The target is the chromophore lyase CpcS/CpeS.

Target sequence: MVIVKHVTEFFEQSFGRWRSQRSGHHLAFSHFEEVRSTIDIEPLTAADPAVAELCHRYGVSAEAITHPFRMRWQGESDWEENATFEGSTVLVPVPDPGDATRGKLLRDQGYAETVAAVGEYAFGPDGTFVLFTDYERASAEERIWFATPNVRFRVSLIRTRDGAGVTTASFSSEIRALAK

Starting binder: MSFAKKLVLKLYKIMKRLSPDEEYVEEFLARMEKVVEESPGDDDVIKVFLELVEIFREFIEELEERNQ

Predicted starting complex, target first:
């Protein structure tokens, strides 16, 4: 297992194409879901218009960001007759000054809602990347760690803000694949 | 089959793919099965989920140390 405690190393190791298998539990419906997807993580630069717009929106200097990227996904779920889905988002890590182990993550499309959002990330002592993102009606907690440079795992919890508690829990395996 | 049991089966398959050491894999499987056994109701599904994930996290961490 590769222990990654630095935002630069984590995102550099994330770049590429991944085959994802997610097992989810939707507690409100007592329903299990299996999702297969391909995820492409492509590095961007601060000059990219989407990166610049996100920085402008949140008042973040281009000098404060690191390793901006675009994530694209395409896949299918077994929940509703093999429904297919796809999407993309731009993400901009903004490390805390002088601390490469924590910071903010700007994104133009949120995980739980399709609006721009700001998450807060930190690396745990074991190298796990932990991300909290608050939305209007929900919050998401994600934990990601690498077993090898080519194999990583993700845990996700979604909670409602109206006091109902956790509504979705999922576990994903992600295995690096060849690009296109 | 409960979500916890489904997750244990998934984790077992992953552990077998990651390590040829059958005794090592079975040790961690037994720990996961004990967590499910000690939580026979569905009152704390999230707690069981997180405990299983933590055991799996330990499997991965210890596996890396063995491969160094």
């Amino acid at each position: 297992m590769v222990i990654v405690k630095h935002v630069t190393e984590f995102f550099e190791q994330s770049f590429g194409r991944w085959r994802s298998q997610r097992s989810g539990h939707h507690l409100a419906f007592s329903h299990f879901e299996e999702v297969r997807s391909t995820i492409d993580i492509e590095p961007l630069t601060a000059a990219d218009p989407a990166v610049a717009e996100l920085c402008h929106r949140y008042g973040v200097s281009a000098e404060a960001i690191t390793h901006p990227f675009r994530m694209r996904w395409q896949g299918e779920s077994d929940w509703e007759e093999n429904a297919t889905f796809e999407g993309s988002t731009v993400l901009v890590p903004v490390p805390d000054p002088g601390d490469a182990t924590r910071g903010k993550l700007l994104r133009d499309q949120g995980y739980a809602e399709t609006v721009a959002a700001v998450g807060e990330y930190a690396f745990g002592p074991d190298g796990t990347f932990v991300l909290f993102t608050d939305y209007e009606r929900a919050s998401a907690e994600e934990r990601i760690w690498f077993a090898t440079p080519n194999v990583r795992f993700r845990v996700s919890l979604i909670r409602t803000r109206d006091g109902a508690g956790v509504t979705t829990a999922s576990f994903s395996s992600e295995i690096r694949a060849l690009a296109k | 089959m409960s979500f916890a049991k489904k997750l244990v089966l998934k984790l077992y398959k992953i552990m077998k793919r990651l390590s040829p050491d059958e005794e090592y894999v079975e040790e961690f499987l037994a720990r996961m099965e004990k967590v499910v056994e000690e939580s026979p109701g569905d009152d704390d599904v999230i707690k069981v989920f997180l405990e299983l994930v933590e055991i799996f996290r330990e499997f991965i961490e210890e596996l890396e140390e063995r491969n160094q």

Every structure and every effect on binding here comes from computation rather than experiment.

## Trial 1

We begin with three binder mutations: K to L at position 10, F to V at position 49 and E to K at position 61. The way I see it, they are a predicted loss for binding against our reference, the starting design.

Binder K10, in the first helix, hydrogen-bonds to target S23 and the backbone of Q21, which a leucine side chain cannot do. F49, in the third helix, lies on target V155, L157, A169, S170 and F171, while E61 only grazes target M1. The variant has no reliable placement, and we cannot separate the three effects.

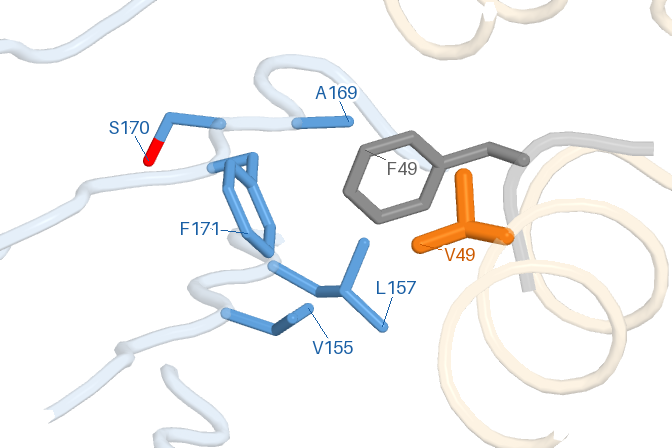
F to V at position 49 near target V155, L157 and F171, with the old side chain gray, the new one orange and target residues blue. Here and below, any dashes link polar atoms that lie close in one sampled model; the text follows the consensus of the predictions, so the two can differ.

## Trial 2

After F to V at position 49, R to S at position 57 and E to M at position 64, the binder is predicted to hold on far more loosely than the reference does.

Binder R57 forms a salt bridge with target D126, hydrogen-bonds to T128 and rests on W145. Serine has neither its charge nor its reach. Valine again shrinks position 49, and binder E64 had been touching target M1. No dependable pose emerges, plausibly because two well-connected side chains go at once.

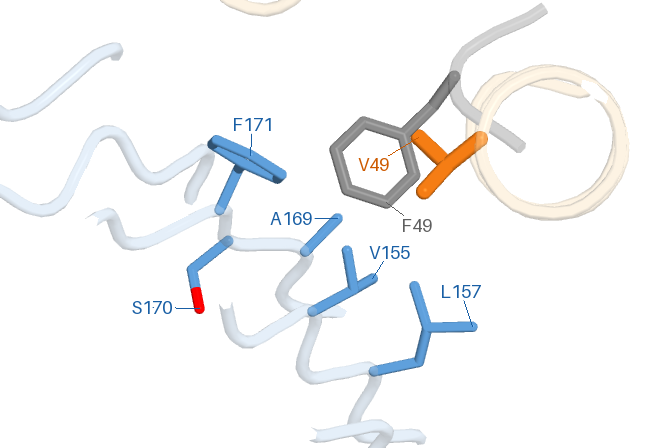
F to V at position 49, beside target V155, L157, A169, S170 and F171.

## Trial 3

Carrying F to A at position 56, the binder is impaired in predicted binding relative to the reference.

Binder F56 sits against target W145, F153 and F171, an aromatic patch on the target's strands. Alanine removes the ring, and the model can no longer place the binder with confidence. I infer that covering this patch helps hold the complex together.

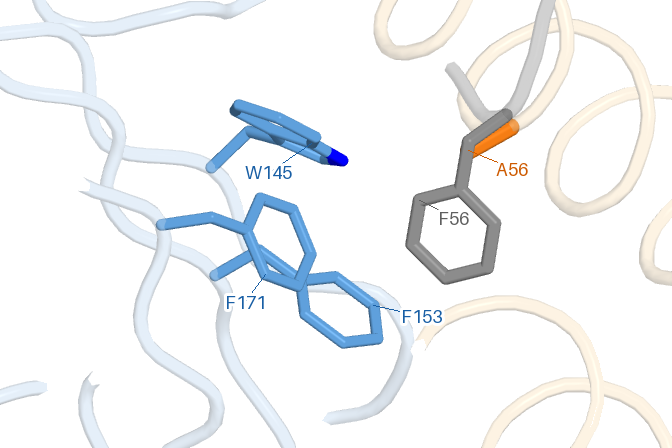
F to A at position 56, with target W145, F153 and F171.

## Trial 4

Now take K to I at position 10, F to M at position 56 and E to W at position 64. As I read the prediction, this is a large loss for binding.

Isoleucine cannot make binder K10's hydrogen bonds, methionine replaces a flat ring with a flexible chain, and tryptophan brings bulk to the position next to target M1. Any of these could contribute, and the pose is too uncertain to show new contacts.

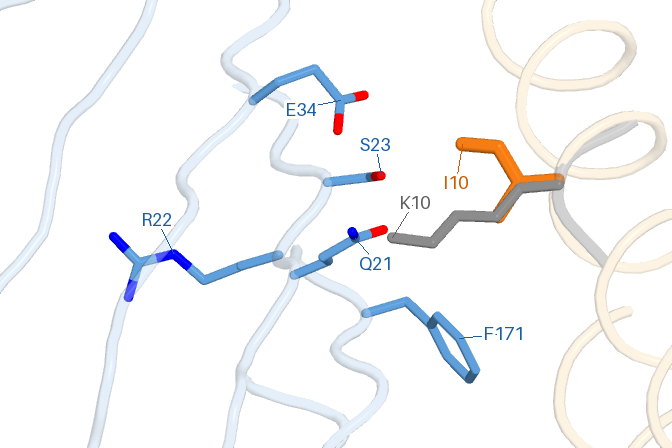
K to I at position 10, overlaid on the earlier pose, near target Q21, S23 and F171.

## Trial 5

After S to V at position 2, the binder is expected to hold on about as tightly as the reference does.

Binder S2, in the loop before the first helix, only brushes target F32, and valine settles against that ring. The added contact apparently counts for little at this edge of the interface, so we keep the serine.

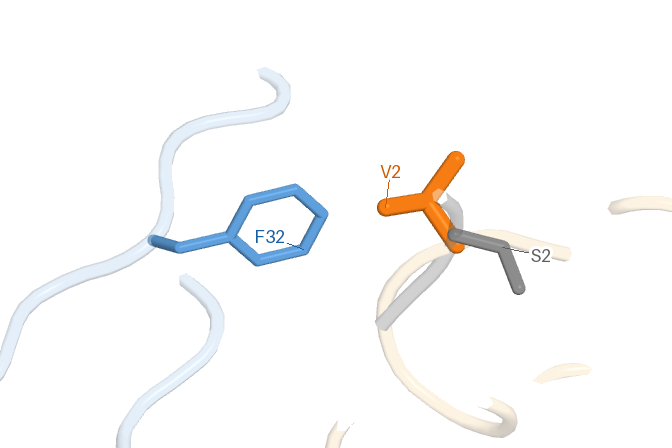
S to V at position 2, next to target F32.

## Trial 6

With R to Y at position 57, the binder is severely impaired in modelled binding.

Tyrosine could in principle stack on target W145 and offer a hydrogen bond, but it has no positive charge to pair with D126. No trustworthy pose is found, which suggests that a ring and a hydroxyl cannot stand in for arginine here.

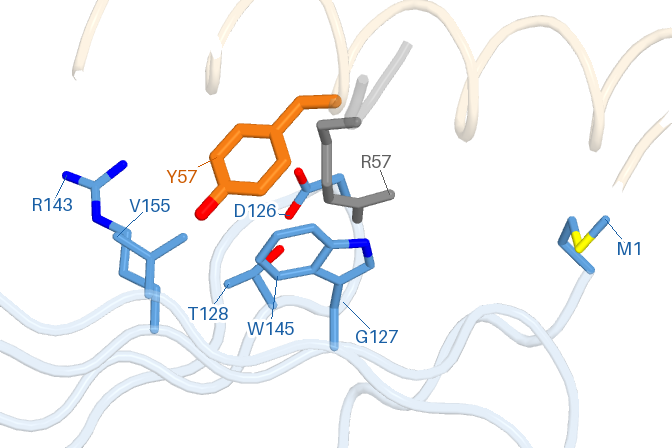
R to Y at position 57, among target residues including D126, T128 and W145.

## Trial 7

What about R to I at position 57? To my eye, this is a large predicted loss for binding.

Isoleucine offers a nonpolar surface for target W145 but nothing for D126 or T128, and the placement is again uncertain. Serine, tyrosine and isoleucine differ widely in size, yet all lack arginine's long, positively charged side chain. That is probably what this site needs.

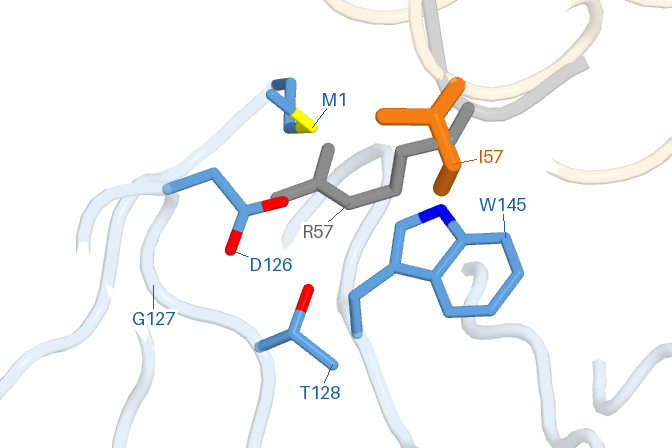
R to I at position 57, superimposed on the earlier pose, with target D126, T128 and W145.

## Trial 8

After K to V at position 10, F to L at position 56 and E to N at position 64, the modelled binder grips more loosely than the reference.

Valine gives up the hydrogen bonds to target Q21 and S23. Leucine keeps position 56 hydrophobic but has no ring for the aromatic patch, and asparagine removes the charge beside target M1. Without a credible pose, I cannot apportion the loss.

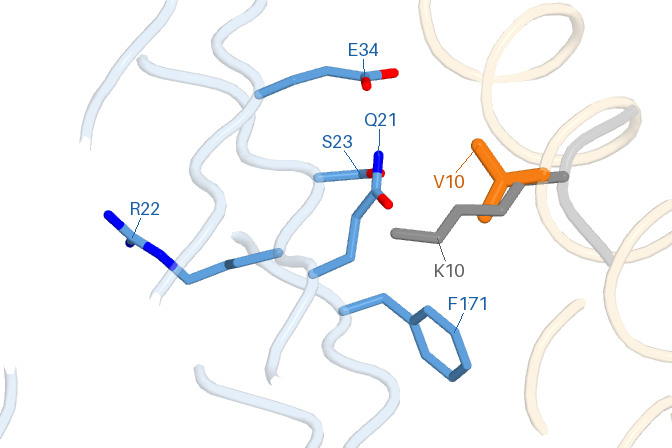
K to V at position 10, near target Q21, S23 and F171.

## Trial 9

Carrying F to M at position 3, the binder is weaker than the reference in predicted binding.

Binder F3 spreads over target S23, G24, H25 and F32. Glycine has no side chain, so it leaves room for a ring to lie close to the strand. Methionine is also hydrophobic, yet the binder's position becomes uncertain, so shape probably matters here too.

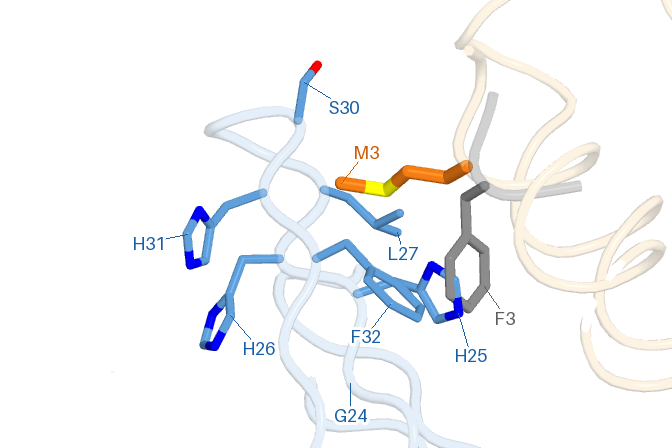
F to M at position 3, with target residues including G24, H25 and F32.

## Trial 10

Next come L to N at position 11, I to V at position 14 and F to K at position 56. I read these as a large loss for computed binding.

Binder L11 touches target F171, I14 touches F153, and F56 touches both. The mutations bring a polar group, a shorter side chain and a charge to this one nonpolar surface. Burying unpaired polar groups is costly, which may explain why no convincing pose remains.

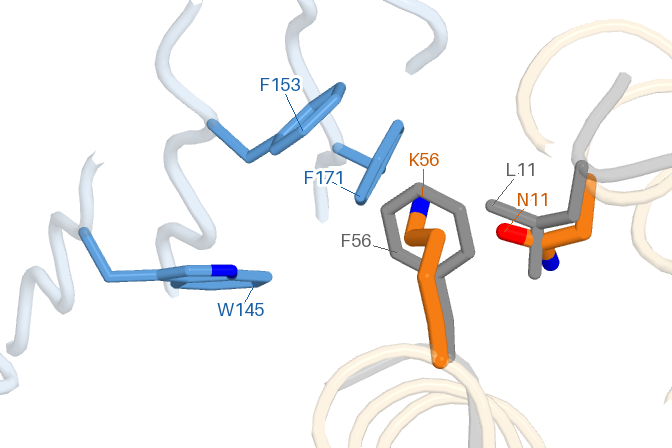
F to K at position 56 and L to N at position 11, laid over the earlier pose, with target W145, F153 and F171.

## Trial 11

After F to Y at position 56, the binder is predicted to hold on far more loosely than the reference does.

We have added only a hydroxyl to the ring facing target W145, F153 and F171, yet the model cannot settle on a pose. Perhaps the hydroxyl finds no room or no partner. Together with the alanine result, this suggests the patch wants phenylalanine's particular size and nonpolar character.

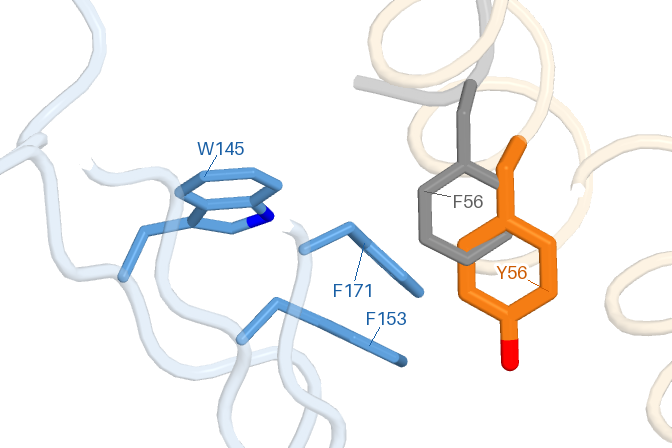
F to Y at position 56, facing target W145, F153 and F171.

## Trial 12

Carrying E to H at position 64, the binder is improved in predicted binding.

Binder E64, near the end of the third helix, simply rests against target M1. Histidine keeps that contact, adds a hydrogen bond to the M1 backbone and reaches target I3. A ring that can both pack and hydrogen-bond seems to suit the start of the target chain. This variant becomes the reference.

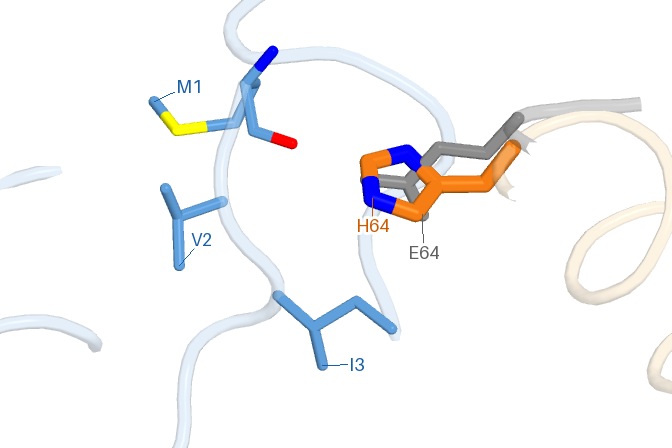
E to H at position 64, beside target M1, V2 and I3.

## Trial 13

Now consider K to R at position 6, L to I at position 7 and D to T at position 42. The way I see it, they are a large predicted gain for binding.

Binder R6 lies against target F32, as the lysine did. L7 had rested on target F171, whereas I7 only skims F171 and S23. Loop position 42 has no lasting target contact either way. Arginine's flat charged group can sit well on an aromatic ring, but the contacts do not explain so large a gain, and no single mutation can take the credit. All three join H64 in the new reference.

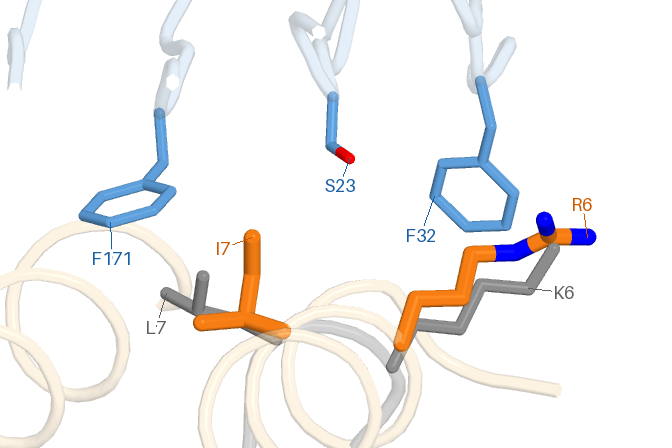
K to R at position 6 and L to I at position 7, with target S23, F32 and F171.

## Trial 14

After K to V at position 10, E to A at position 27 and V to I at position 45, the binder is expected to hold on much more loosely than the reference.

Binder V10 still touches target F171, but the hydrogen bonds to Q21 and S23 are gone. Position 27, in the second helix, stays out of steady contact. Position 45 trades a glancing touch on target H25 for one on L27, and binder L50 loses its contact with target L157. I suspect the missing hydrogen bonds, since every variant lacking K10 has fallen behind, though always alongside other mutations.

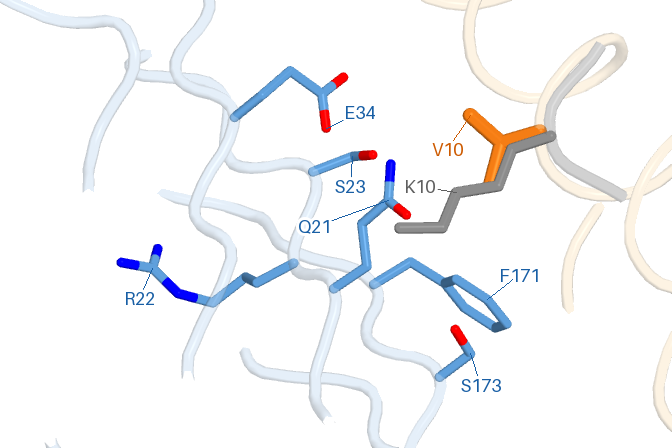
K to V at position 10, with target residues including Q21, S23 and F171.

## Trial 15

With K to R at position 16, the binder is impaired in computed binding relative to the reference.

Neither side chain makes steady contact with the target. Elsewhere, binder H64 gives up its hydrogen bond to the backbone of target M1 and instead touches A147 and bonds to its backbone. Any effect seems indirect, and the contacts offer no clear cause.

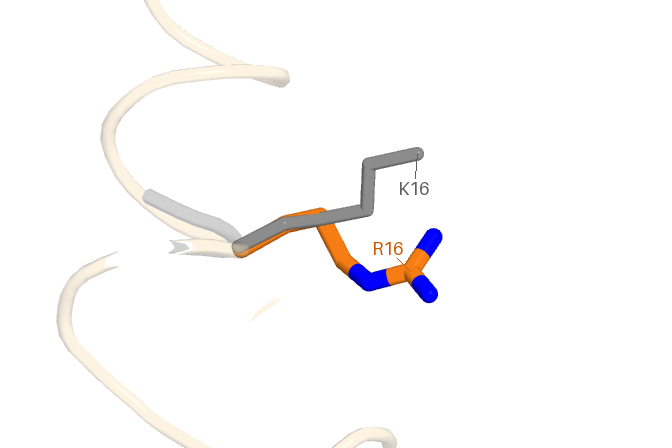
K to R at position 16, with no target residue near enough to draw.

## Trial 16

Here we have F to Y at position 3, I to V at position 46 and I to L at position 60. As I read the model, they are a large loss for binding.

Binder Y3 stays on target G24, H25 and F32 and adds hydrogen bonds to the backbones of S23 and A169. V46 keeps target V166 but exchanges L27 for L157. L60 keeps A147, leaves M1 and picks up W145 and F153. The cause is unclear, but notice that new hydrogen bonds do not guarantee a better prediction.

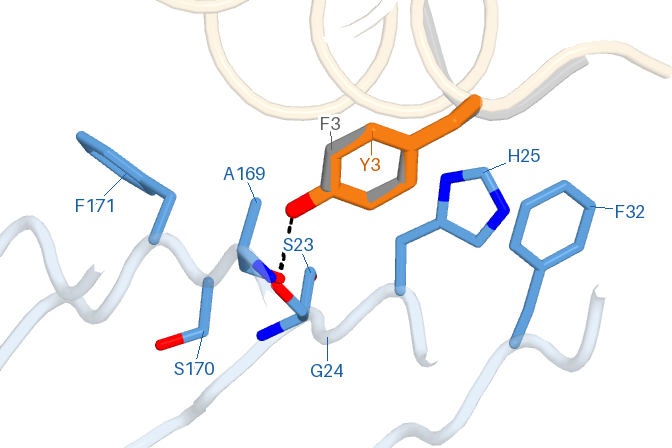
F to Y at position 3, with target residues including S23, G24, H25, F32 and A169.

## Trial 17

After I to T at position 7, F to Y at position 49 and V to I at position 53, the predicted grip is far looser than the reference's.

Threonine makes a marginal contact position more polar. Binder F49 and V53 both rest on target V155, and both grow, with tyrosine bringing a hydroxyl to a largely nonpolar surface. Crowding is plausible, but there is no reliable pose to check it against.

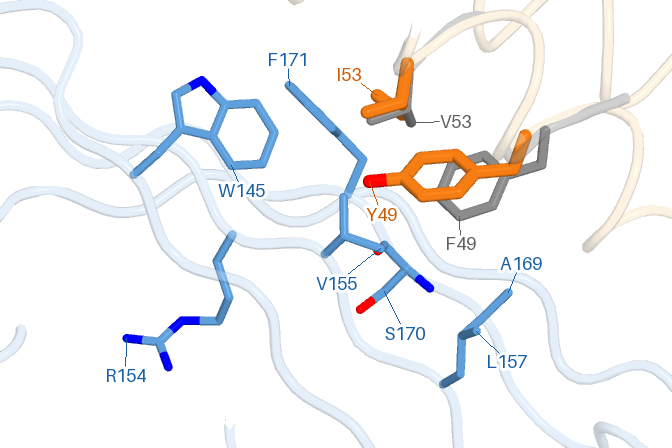
F to Y at position 49 and V to I at position 53, overlaid on the earlier pose, near target V155, L157 and F171.

## Trial 18

Carrying F to V at position 3, R to M at position 6 and I to V at position 46, the binder is greatly impaired in predicted binding.

It also sits differently. Binder F3 and R6 had both touched target F32, but now V3 just grazes A147 and M6 has no stable partner. Position 46 moves from target L27 and V166 to F153, S173 and I175. These side chains may jointly help set the binder's orientation.

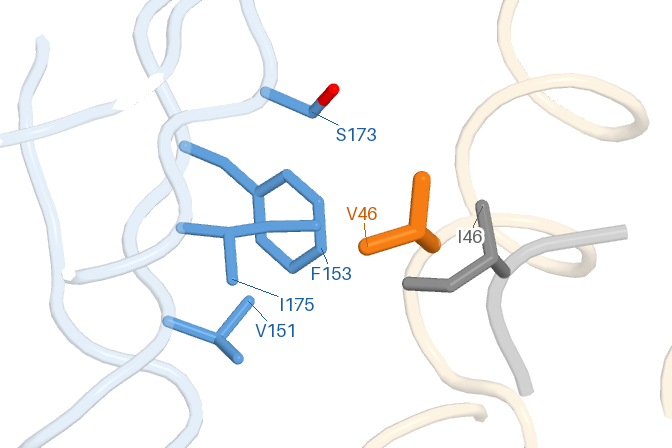
I to V at position 46, with the old binder laid onto the new pose, near target V151, F153, S173 and I175.

## What this target wants

The best design comes from trial 13, with R6, I7, T42 and H64. Its modelled interface is confident, and it is predicted to bind far better than the starting design.

Final binder: MSFAKRIVLKLYKIMKRLSPDEEYVEEFLARMEKVVEESPGTDDVIKVFLELVEIFREFIEELHERNQ

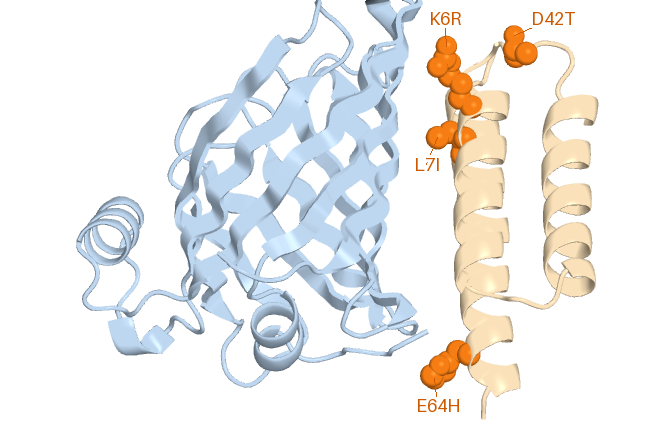
The final complex, with the target pale blue, the binder pale orange and side chains that differ from the start as orange spheres.

The predictions favor a binder that lays its first and third helices across the target's strands, with phenylalanines at three places: F3 over target G24, H25 and F32, F49 over V155, L157 and F171, and F56 against W145, F153 and F171. Single mutations support F3 and F56, while the case for F49 rests on combinations. Binder L11, I14, I46, L50, V53 and I60 complete the nonpolar face.

Around that face, they favor specific polar partners: arginine at 57 for target D126 and T128, histidine at 64 for the M1 backbone, and probably lysine at 10 for Q21 and S23. R6, I7 and T42 are supported only as a set.

Finally, the predictions argue against shrinking the phenylalanines, putting a hydroxyl or charge into the aromatic patch, or replacing K10 or R57 with uncharged side chains.